Side-chain replacements in an antibody against a Lactococcus DUF4411 protein

The antibody covered a largely helical surface of this DUF4411 family protein from Lactococcus, where aromatic and aliphatic side chains lay among acidic and small polar ones. All structures and binding effects here are computed estimates, and none was measured.

Target sequence: MTKYLLDSNALIDAYDKLYPIGVFGSVWEWLITSKKFFITKQVYEELMAYDGDLKIWIQGHFEKNELIDEFIAVQEYALVADFLTSSGYWSEAGSGLWLNTSKTDPWLIAYGMHDSDCVIVTHENSSNPNPNSNSNSRKEPKIPFVASKNNVQVQHLWEVFSNENAVF

Starting antibody Fv: VH: QVQLVQSGAEVKKPGASVKVSCRASGYTFTEYLIHWVRQAPGQGLEWMGWSVPDNDITNYTQKFQGRVTLTTDTSINTAYMELSRLRPDDTAVYYCARNDVRAFFKPELDPWGQGTLVTVSS VL: QSVLTQPPSASGSPGQSVTISCTGTSNDPGLLSFVSWYQHHPGKAPKLMIYEVSKRPSGVPDRFSGSKSGNTASLTVSGLQAEDEADYYCNSNAGGGFMVFGGGTKLTVL

Computed backbone of the complex, before any changes:
């Protein structure tokens, strides 16, 4: 059964801009009642630092014991880190933007490698390094490209709604 | 104050086992890996392995396969290194050291325990 | 057999600068991405002096500095003092979640 692992920015973008809960309450009710959406402990911590009503909503709907413990994927994280540093796609400065204690993105990919039922939900849809390009040295890694190179599926939230035949 | 305090020195015979403890304080124990590093007399530092608190995920060099067991007990914030089938060349000072799980691949071992001398002799 | 090579010794007079090298293999371009350096006085625990190639922890004097060029990381100790006499080790990620130390450099203050 598919598990949807939410990126913090996808949640923030959905809550603040795309599906304001005052108008789209049924979207948010579907997310919770479907029981298919999960967040990691680190994404939860990021959301608790966010000023706004989203953190209150998250606290009310995600219990601490329901959070994904991404540290179980530490061995997969080592492979992601090796890829970021040794593949040649990014400069040391570029890969360093992902390889720090505050960045949740590589842990989402590591967990997706650990659990084949997971699909990462992100709204990152920017240009990715071209495998045949030699000009990627200054670009920051992006979730869709890194996930694809590690056989982890990624969807935008609207793709999730379509694939699940969601009705609001 | 972040601190790692290790168990006392041990004298063992060849073929025995030793279990060194490393008690952590002053930080959230489950957010950091514990590494084990040893130094034999006249030698450099040798990395042995690490363990993730509160689960059985470990990593260690092939040199110690089948002889080393790395565990943690999160109820008392303590990591353990057990080395079995001891040989005289296992005589060394054994250190524990802390590393942030979120960026563990960055070797930033701080703090270290005070070290535990294990002497293996007949 | 470490994949990180250090000279076995280095020396300098008080007030001078000494540089200790740590050279990696060319087979892993990520080997030196996040090098750390440890000072080890006999009978004491090792102490972190430099992390992430060039960053200094709180409490480490600014006369300790780190750098990297090509496949070689360097620790420079300027304004050399008697208490700087110790063994120095570089440390890096050897891939696959494995760590490796260099062989160590004994720094002597003359």
């Amino acid at each position: 059964m598919t598990k949807y692992l939410l990126d913090s920015n996808a949640l923030i973008d959905a809550y603040d801009k795309l599906y304001p809960i005052g108008v789209f309450g049924s979207v948010w009710e579907w997310l919770i009642t479907s029981k298919k959406f999960f967040i990691t402990k680190q994404v939860y911590e990021e959301l608790m630092a966010y000023d706004g009503d989203l953190k209150i909503w998250i606290q009310g709907h995600f219990e601490k014991n329901e959070l994904i413990d991404e540290f179980i994927a530490v061995q997969e994280y080592a492979l992601v880190a090796d890829f970021l540093t040794s593949s040649g796609y990014w400069s040391e400065a570029g890969s360093g933007l992902w390889l720090n204690t505050s960045k949740t993105d590589p842990w989402l990919i590591a967990y997706g490698m650990h659990d084949s039922d997971c699909v990462i939900v992100t709204h990152e849809n920017s240009s990715n390094p071209n495998p045949n390009s030699n000009s990627n040295s200054r670009k920051e890694p992006k979730i869709p490209f890194v996930a694809s190179k590690n056989n982890v599926q990624v969807q935008h939230l609207w793709e999730v709604f379509s694939n699940e035949n969601a009705v609001f | 104050q972040v601190q790692l305090v290790q168990s006392g020195a041990e004298v063992k015979k060849p073929g025995a086992s030793v279990k060194v403890s490393c008690r952590a304080s002053g930080y959230t124990f489950t957010e950091y890996l514990i590494h084990w590093v040893r130094q034999a007399p006249g030698q450099g530092l040798e990395w042995m392995g690490w363990s993730v608190p509160d689960n059985d995920i470990t990593n260690y060099t092939q040199k110690f396969q089948g002889r080393v067991t790395l565990t943690t007990d999160t109820s008392i914030n303590t990591a353990y290194m057990e080395l079995s089938r001891l040989r005289p060349d296992d005589t060394a000072v054994y250190y524990c050291a802390r590393n942030d799980v979120r960026a563990f691949f960055k070797p930033e071992l701080d703090p270290w325990g005070q070290g535990t001398l294990v002497t293996v002799s007949s | 057999q470490s994949v990180l090579t250090q000279p076995p010794s280095a020396s300098g007079s008080p007030g001078q600068s000494v540089t200790i090298s740590c050279t990696g293999t060319s087979n892993d371009p990520g080997l030196l991405s996040f090098v750390s350096w440890y000072q080890h006085h006999p009978g004491k625990a090792p102490k972190l002096m430099i992390y992430e190639v060039s960053k200094r922890p709180s409490g480490v004097p600014d006369r300790f500095s780190g750098s990297k060029s090509g496949n070689t990381a360097s620790l420079t100790v300027s304004g050399l003092q008697a208490e700087d006499e110790a063994d120095y080790y570089c440390n890096s990620n050897a891939g696959g979640g494995f760590m490796v130390f260099g062989g160590g450099t004994k720094l002597t203050v003359l």

Numbering is sequential along each chain. Residues labelled heavy-chain or light-chain belong to the antibody, and all others to the target. Each candidate was built on and compared with the parent sequence, meaning the best design up to that point.

1. Light-chain Asp28Asn, in CDR-L1, left predicted binding about the same. The aspartate had hydrogen-bonded to Ser86, whereas the neutral amide only grazed it, suggesting that this bond contributed little. The parent sequence stayed as it was.

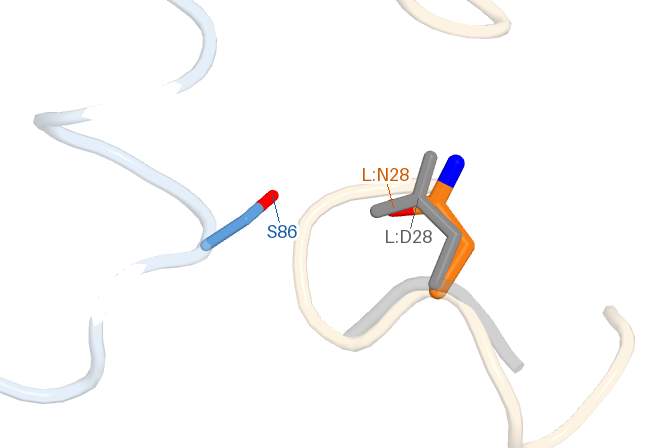
Light-chain Asp28Asn beside Ser86, with the old side chain in gray, the new one in orange and target residues in blue. Dashes in these pictures mark polar contacts in a single prediction; the text follows the consensus of the predictions, so the two can differ.

2. Light-chain Ser33Met, also in CDR-L1, was predicted to strengthen binding. Serine had scarcely reached Thr85 and Glu92, while methionine lay against both and Ser95. Its long, flexible side chain probably filled spare room against the nonpolar parts of these residues. This candidate became the parent sequence.

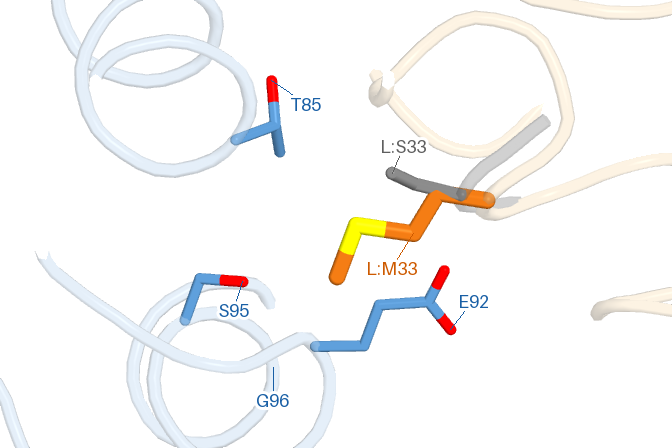
Light-chain Ser33Met with Thr85, Glu92, Ser95 and Gly96.

3. Heavy-chain Ala103Gly, in CDR-H3, scored below the parent sequence and was dropped. Both residues merely brushed Thr101, but nearby heavy-chain Phe105 traded contact with Thr85 for Tyr77. Removing the methyl group may have loosened the loop.

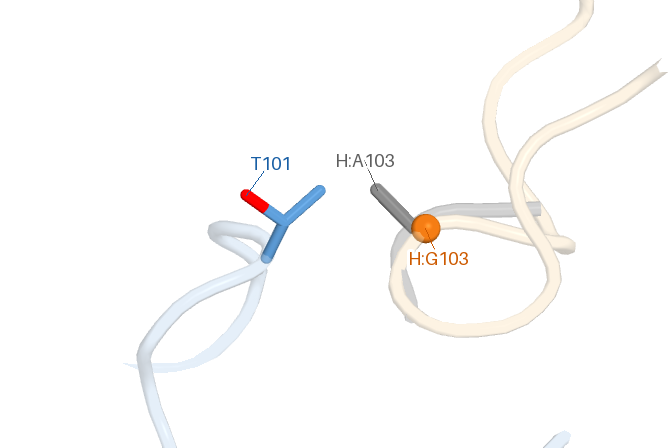
Heavy-chain Ala103Gly next to Thr101.

4. With heavy-chain Thr30Ile + light-chain Gly97Gln, predicted binding was far weaker, and the pair was discarded. The original CDR-H1 threonine and CDR-L3 glycine had only skimmed Phe71 and Ala78, respectively. The candidate could not be placed reliably on the target, and neither replacement could be singled out as the cause.

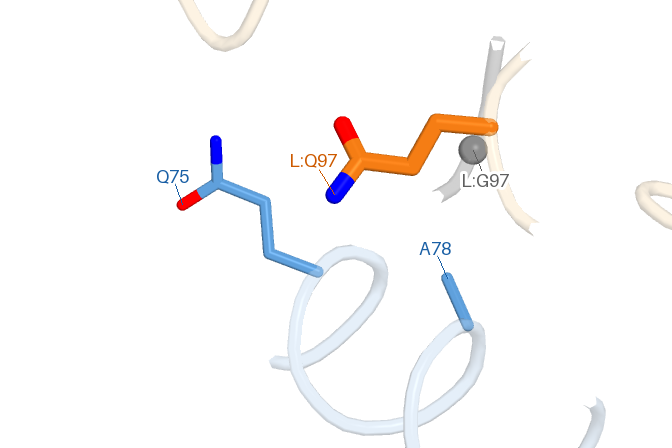
Light-chain Gly97Gln near Gln75 and Ala78.

5. Heavy-chain Ala103Arg scored far below the parent sequence and was rejected. Alanine had made only marginal contact with Thr101, yet arginine left no dependable model of the complex. Together with the glycine result, this suggested a position needing a small side chain without added backbone freedom.

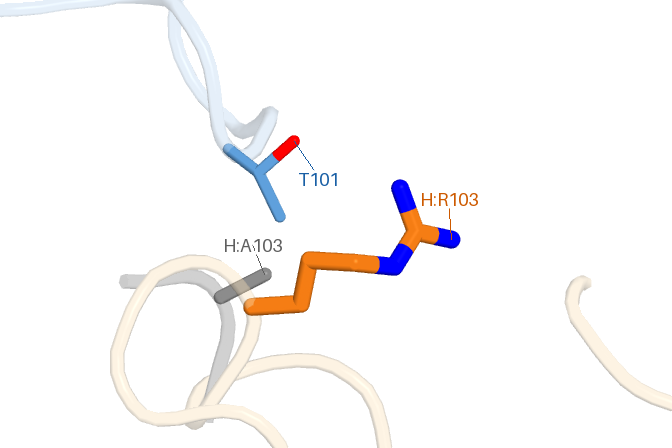
Heavy-chain Ala103Arg overlaid on the parent pose, near Thr101.

6. Light-chain Asp28Glu made no appreciable difference to predicted binding and was not adopted. The longer acid lost the Ser86 hydrogen bond and found no consistent partner. Light-chain Met33 shifted from Thr85 to Leu99, and heavy-chain Ile57 left Val74. As with asparagine, the bond appeared dispensable.

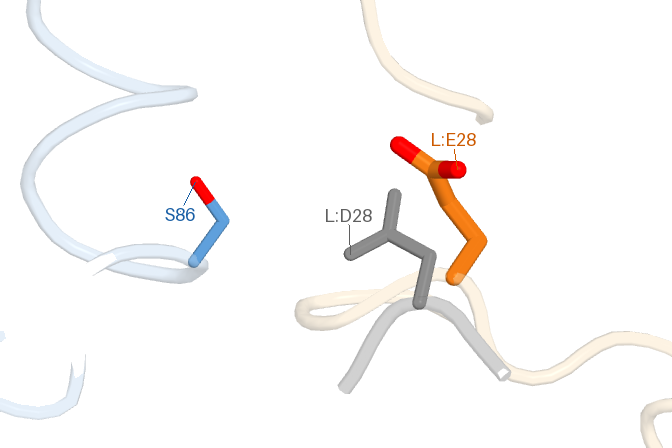
Light-chain Asp28Glu beside Ser86.

7. Heavy-chain Phe104Tyr, in CDR-H3, was predicted to weaken binding, so phenylalanine stayed. Tyrosine kept the ring's contacts with Val74, Tyr77 and Ala78 and added hydrogen bonds to the backbone of Val74 and Ala78. These may not have repaid the cost of stripping water from the hydroxyl. Heavy-chain Asp54 also came close to Asp69, a potentially repulsive pairing.

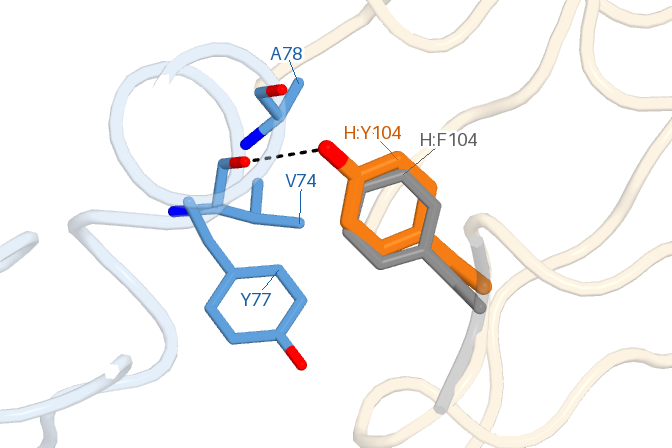
Heavy-chain Phe104Tyr against Val74, Tyr77 and Ala78.

8. Predicted binding fell sharply with heavy-chain Arg102Asn + light-chain Gly30Thr, and neither was kept. The CDR-H3 arginine had formed a salt bridge with Glu45 and rested against Gln42, Phe71 and Thr101, while the CDR-L1 glycine had lightly touched Thr85 and Ser86. No trustworthy pose emerged. Losing the arginine's charge and reach was a plausible cause, but the threonine could also have contributed.

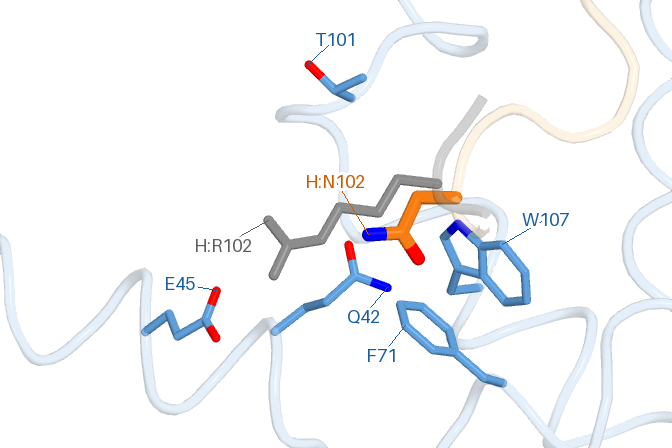
Heavy-chain Arg102Asn overlaid on the parent pose, with Gln42, Glu45, Phe71, Thr101 and Trp107.

9. Light-chain Phe34Val, in CDR-L1, was predicted to weaken binding greatly and was set aside. The ring had lain against Leu99, and with valine the antibody's placement became uncertain. A short, branched side chain probably could not supply the same hydrophobic surface.

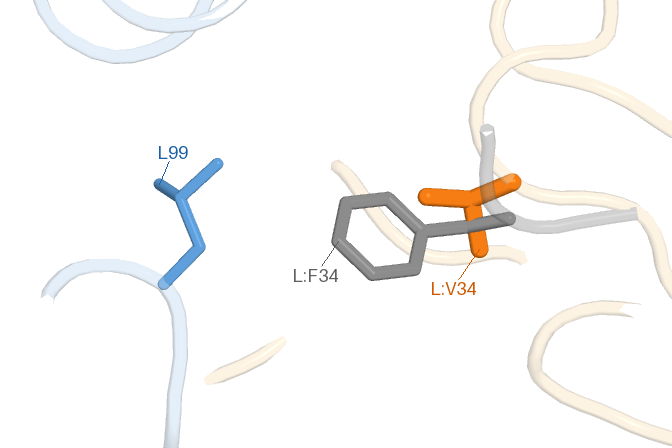
Light-chain Phe34Val overlaid on the parent pose, beside Leu99.

10. Heavy-chain Val52Leu, in CDR-H2, scored above the parent sequence and replaced it. Valine had sat against Val74, whereas leucine only grazed Phe71, Ile72 and Val74. Heavy-chain Val101 gained contact with Val74 as heavy-chain Ile57 lost it. Heavy-chain Lys106 switched its hydrogen bond from the Leu99 backbone to Thr101, and light-chain Met33 moved from Thr85 to Leu99. Leucine's own contacts did not explain the gain, which may have come from this wider resettling.

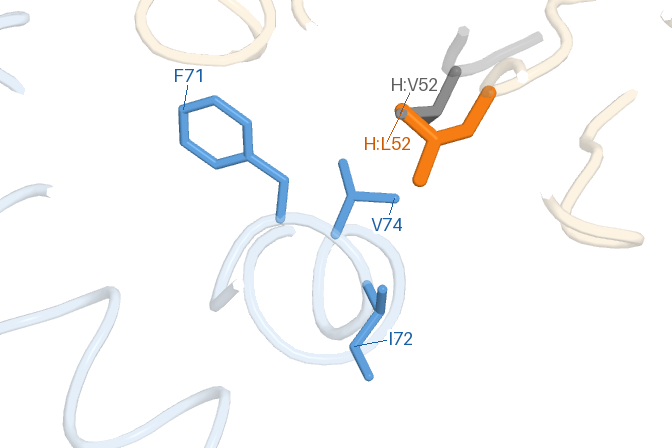
Heavy-chain Val52Leu with Phe71, Ile72 and Val74.

11. Light-chain Phe34Pro scored far below the parent sequence and was not retained. Like valine, proline removed the aromatic ring that had covered Leu99 and gave no credible pose. The lost ring was the likeliest shared cause, although proline may also have distorted the backbone.

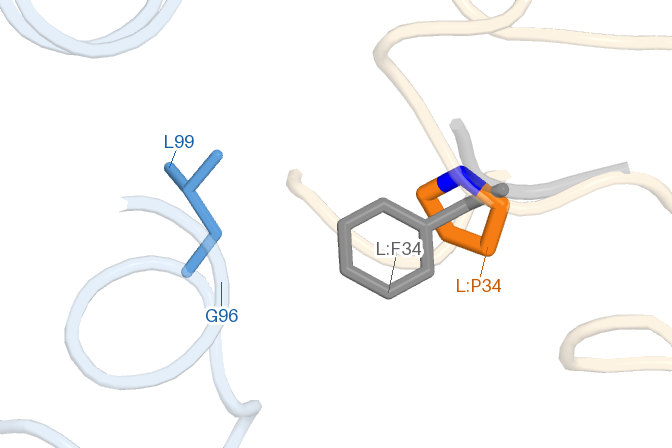
Light-chain Phe34Pro overlaid on the parent pose, near Gly96 and Leu99.

12. For light-chain Pro29Ser, in CDR-L1, predicted binding was essentially unchanged, and proline remained. Its contacts with Thr85 and Ser86 gave way to a serine hydrogen bond with the Thr85 backbone, while heavy-chain Lys106 lost its bond to Thr101. The gains and losses seemed to cancel.

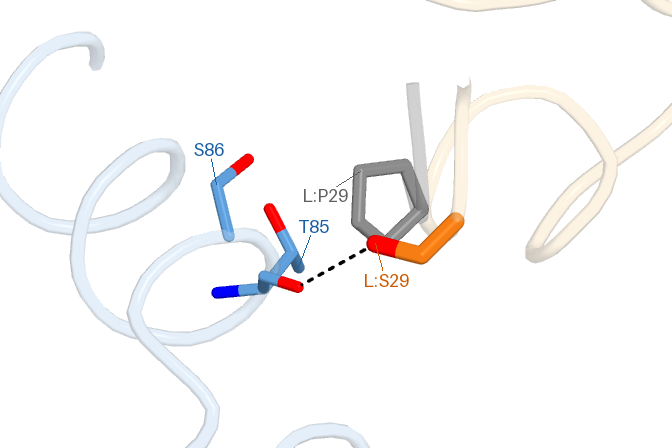
Light-chain Pro29Ser beside Thr85 and Ser86.

13. Heavy-chain Trp50Val + heavy-chain Phe104Tyr gave much weaker predicted binding and was abandoned. The CDR-H2 tryptophan and the phenylalanine had both pressed against Val74, and the new complex could not be modelled with confidence. Tyrosine alone had been less damaging on an earlier parent sequence, so losing the broad indole ring probably added to the harm.

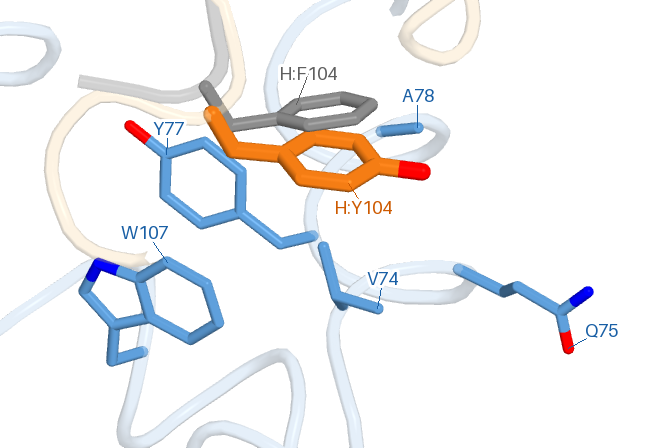
Heavy-chain Phe104Tyr overlaid on the parent pose, with Val74, Gln75, Tyr77, Ala78 and Trp107.

14. Heavy-chain Val101Tyr, in CDR-H3, was predicted to weaken binding substantially, so valine stayed. It had nestled among Phe71, Val74 and Trp107, but tyrosine held no lasting target contact, and heavy-chain Lys106 lost its bond to Thr101. The ring was probably too large for this hydrophobic niche.

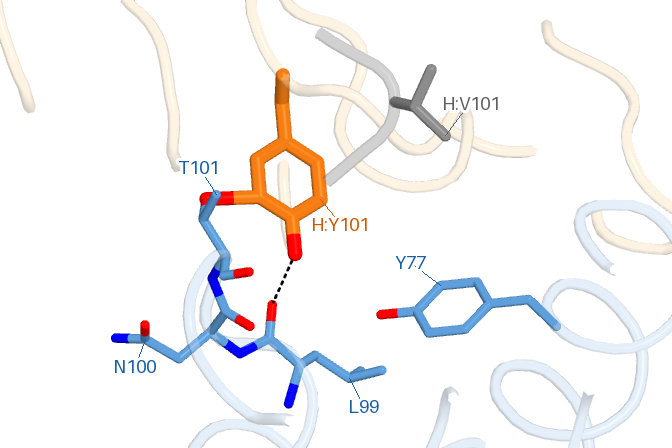
Heavy-chain Val101Tyr, with the parent antibody overlaid on the candidate's pose, near Tyr77, Leu99, Asn100 and Thr101.

15. With heavy-chain Asn55His + light-chain Phe98Lys, predicted binding was stronger, and both were kept. In CDR-H2, asparagine had hardly reached Ile72, whereas histidine lay against Ile72 and Asp69 and hydrogen-bonded to the latter. Neither residue at the CDR-L3 position made consistent target contact. Heavy-chain Leu52 settled onto Phe71 and Val74, and heavy-chain Lys106 returned from Thr101 to the Leu99 backbone, while heavy-chain Val101 left Val74 and light-chain Met33 left Leu99. Histidine offered a plausible explanation, but neither replacement was tested alone.

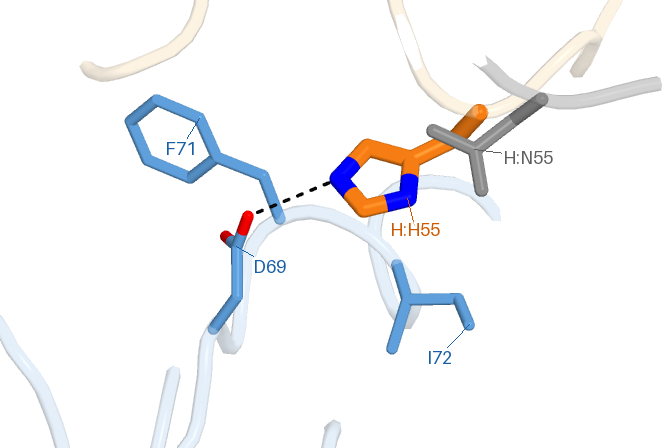
Heavy-chain Asn55His with Asp69, Phe71 and Ile72.

The best design combined heavy-chain Val52Leu + heavy-chain Asn55His + light-chain Ser33Met + light-chain Phe98Lys. Its predicted binding was far stronger than the starting antibody's, and its interface was modelled with confidence.

Final antibody Fv: VH: QVQLVQSGAEVKKPGASVKVSCRASGYTFTEYLIHWVRQAPGQGLEWMGWSLPDHDITNYTQKFQGRVTLTTDTSINTAYMELSRLRPDDTAVYYCARNDVRAFFKPELDPWGQGTLVTVSS VL: QSVLTQPPSASGSPGQSVTISCTGTSNDPGLLMFVSWYQHHPGKAPKLMIYEVSKRPSGVPDRFSGSKSGNTASLTVSGLQAEDEADYYCNSNAGGGKMVFGGGTKLTVL

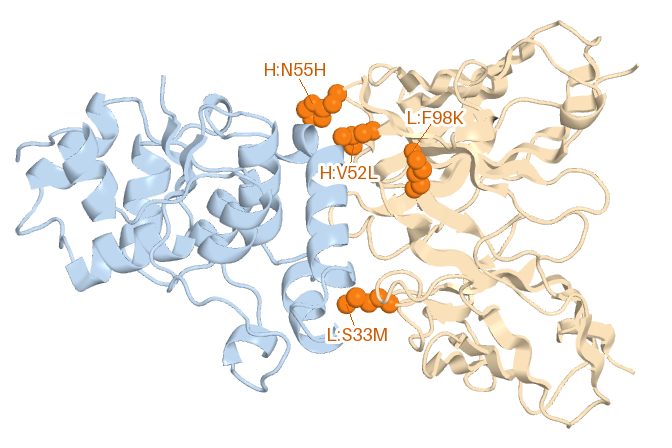
The whole final complex, with the target in pale blue, the antibody in pale orange and side chains differing from the start as orange spheres.

Overall, the predictions favored closely fitted hydrophobic cover around Phe71, Val74 and Tyr77, supplied by heavy-chain Trp50, Leu52, a compact Val101 and Phe104. At Leu99 they favored the ring of light-chain Phe34, accompanied by heavy-chain Phe105 and Lys106, which were never varied. Around this core, the best model used a long, flexible light-chain Met33 against Thr85, Glu92 and Ser95, a positive heavy-chain Arg102 opposite Glu45, and a hydrogen-bonding heavy-chain His55 at Asp69, though the last two were only changed in pairs of replacements.

Light-chain positions 28 and 29 tolerated the polar alternatives tried, without benefit. The predictions argued against removing the aromatic rings at light-chain 34 and probably heavy-chain 50, adding bulk at heavy-chain 101, exchanging heavy-chain Ala103 for glycine or arginine, and adding a hydroxyl to heavy-chain Phe104, even though it made new hydrogen bonds.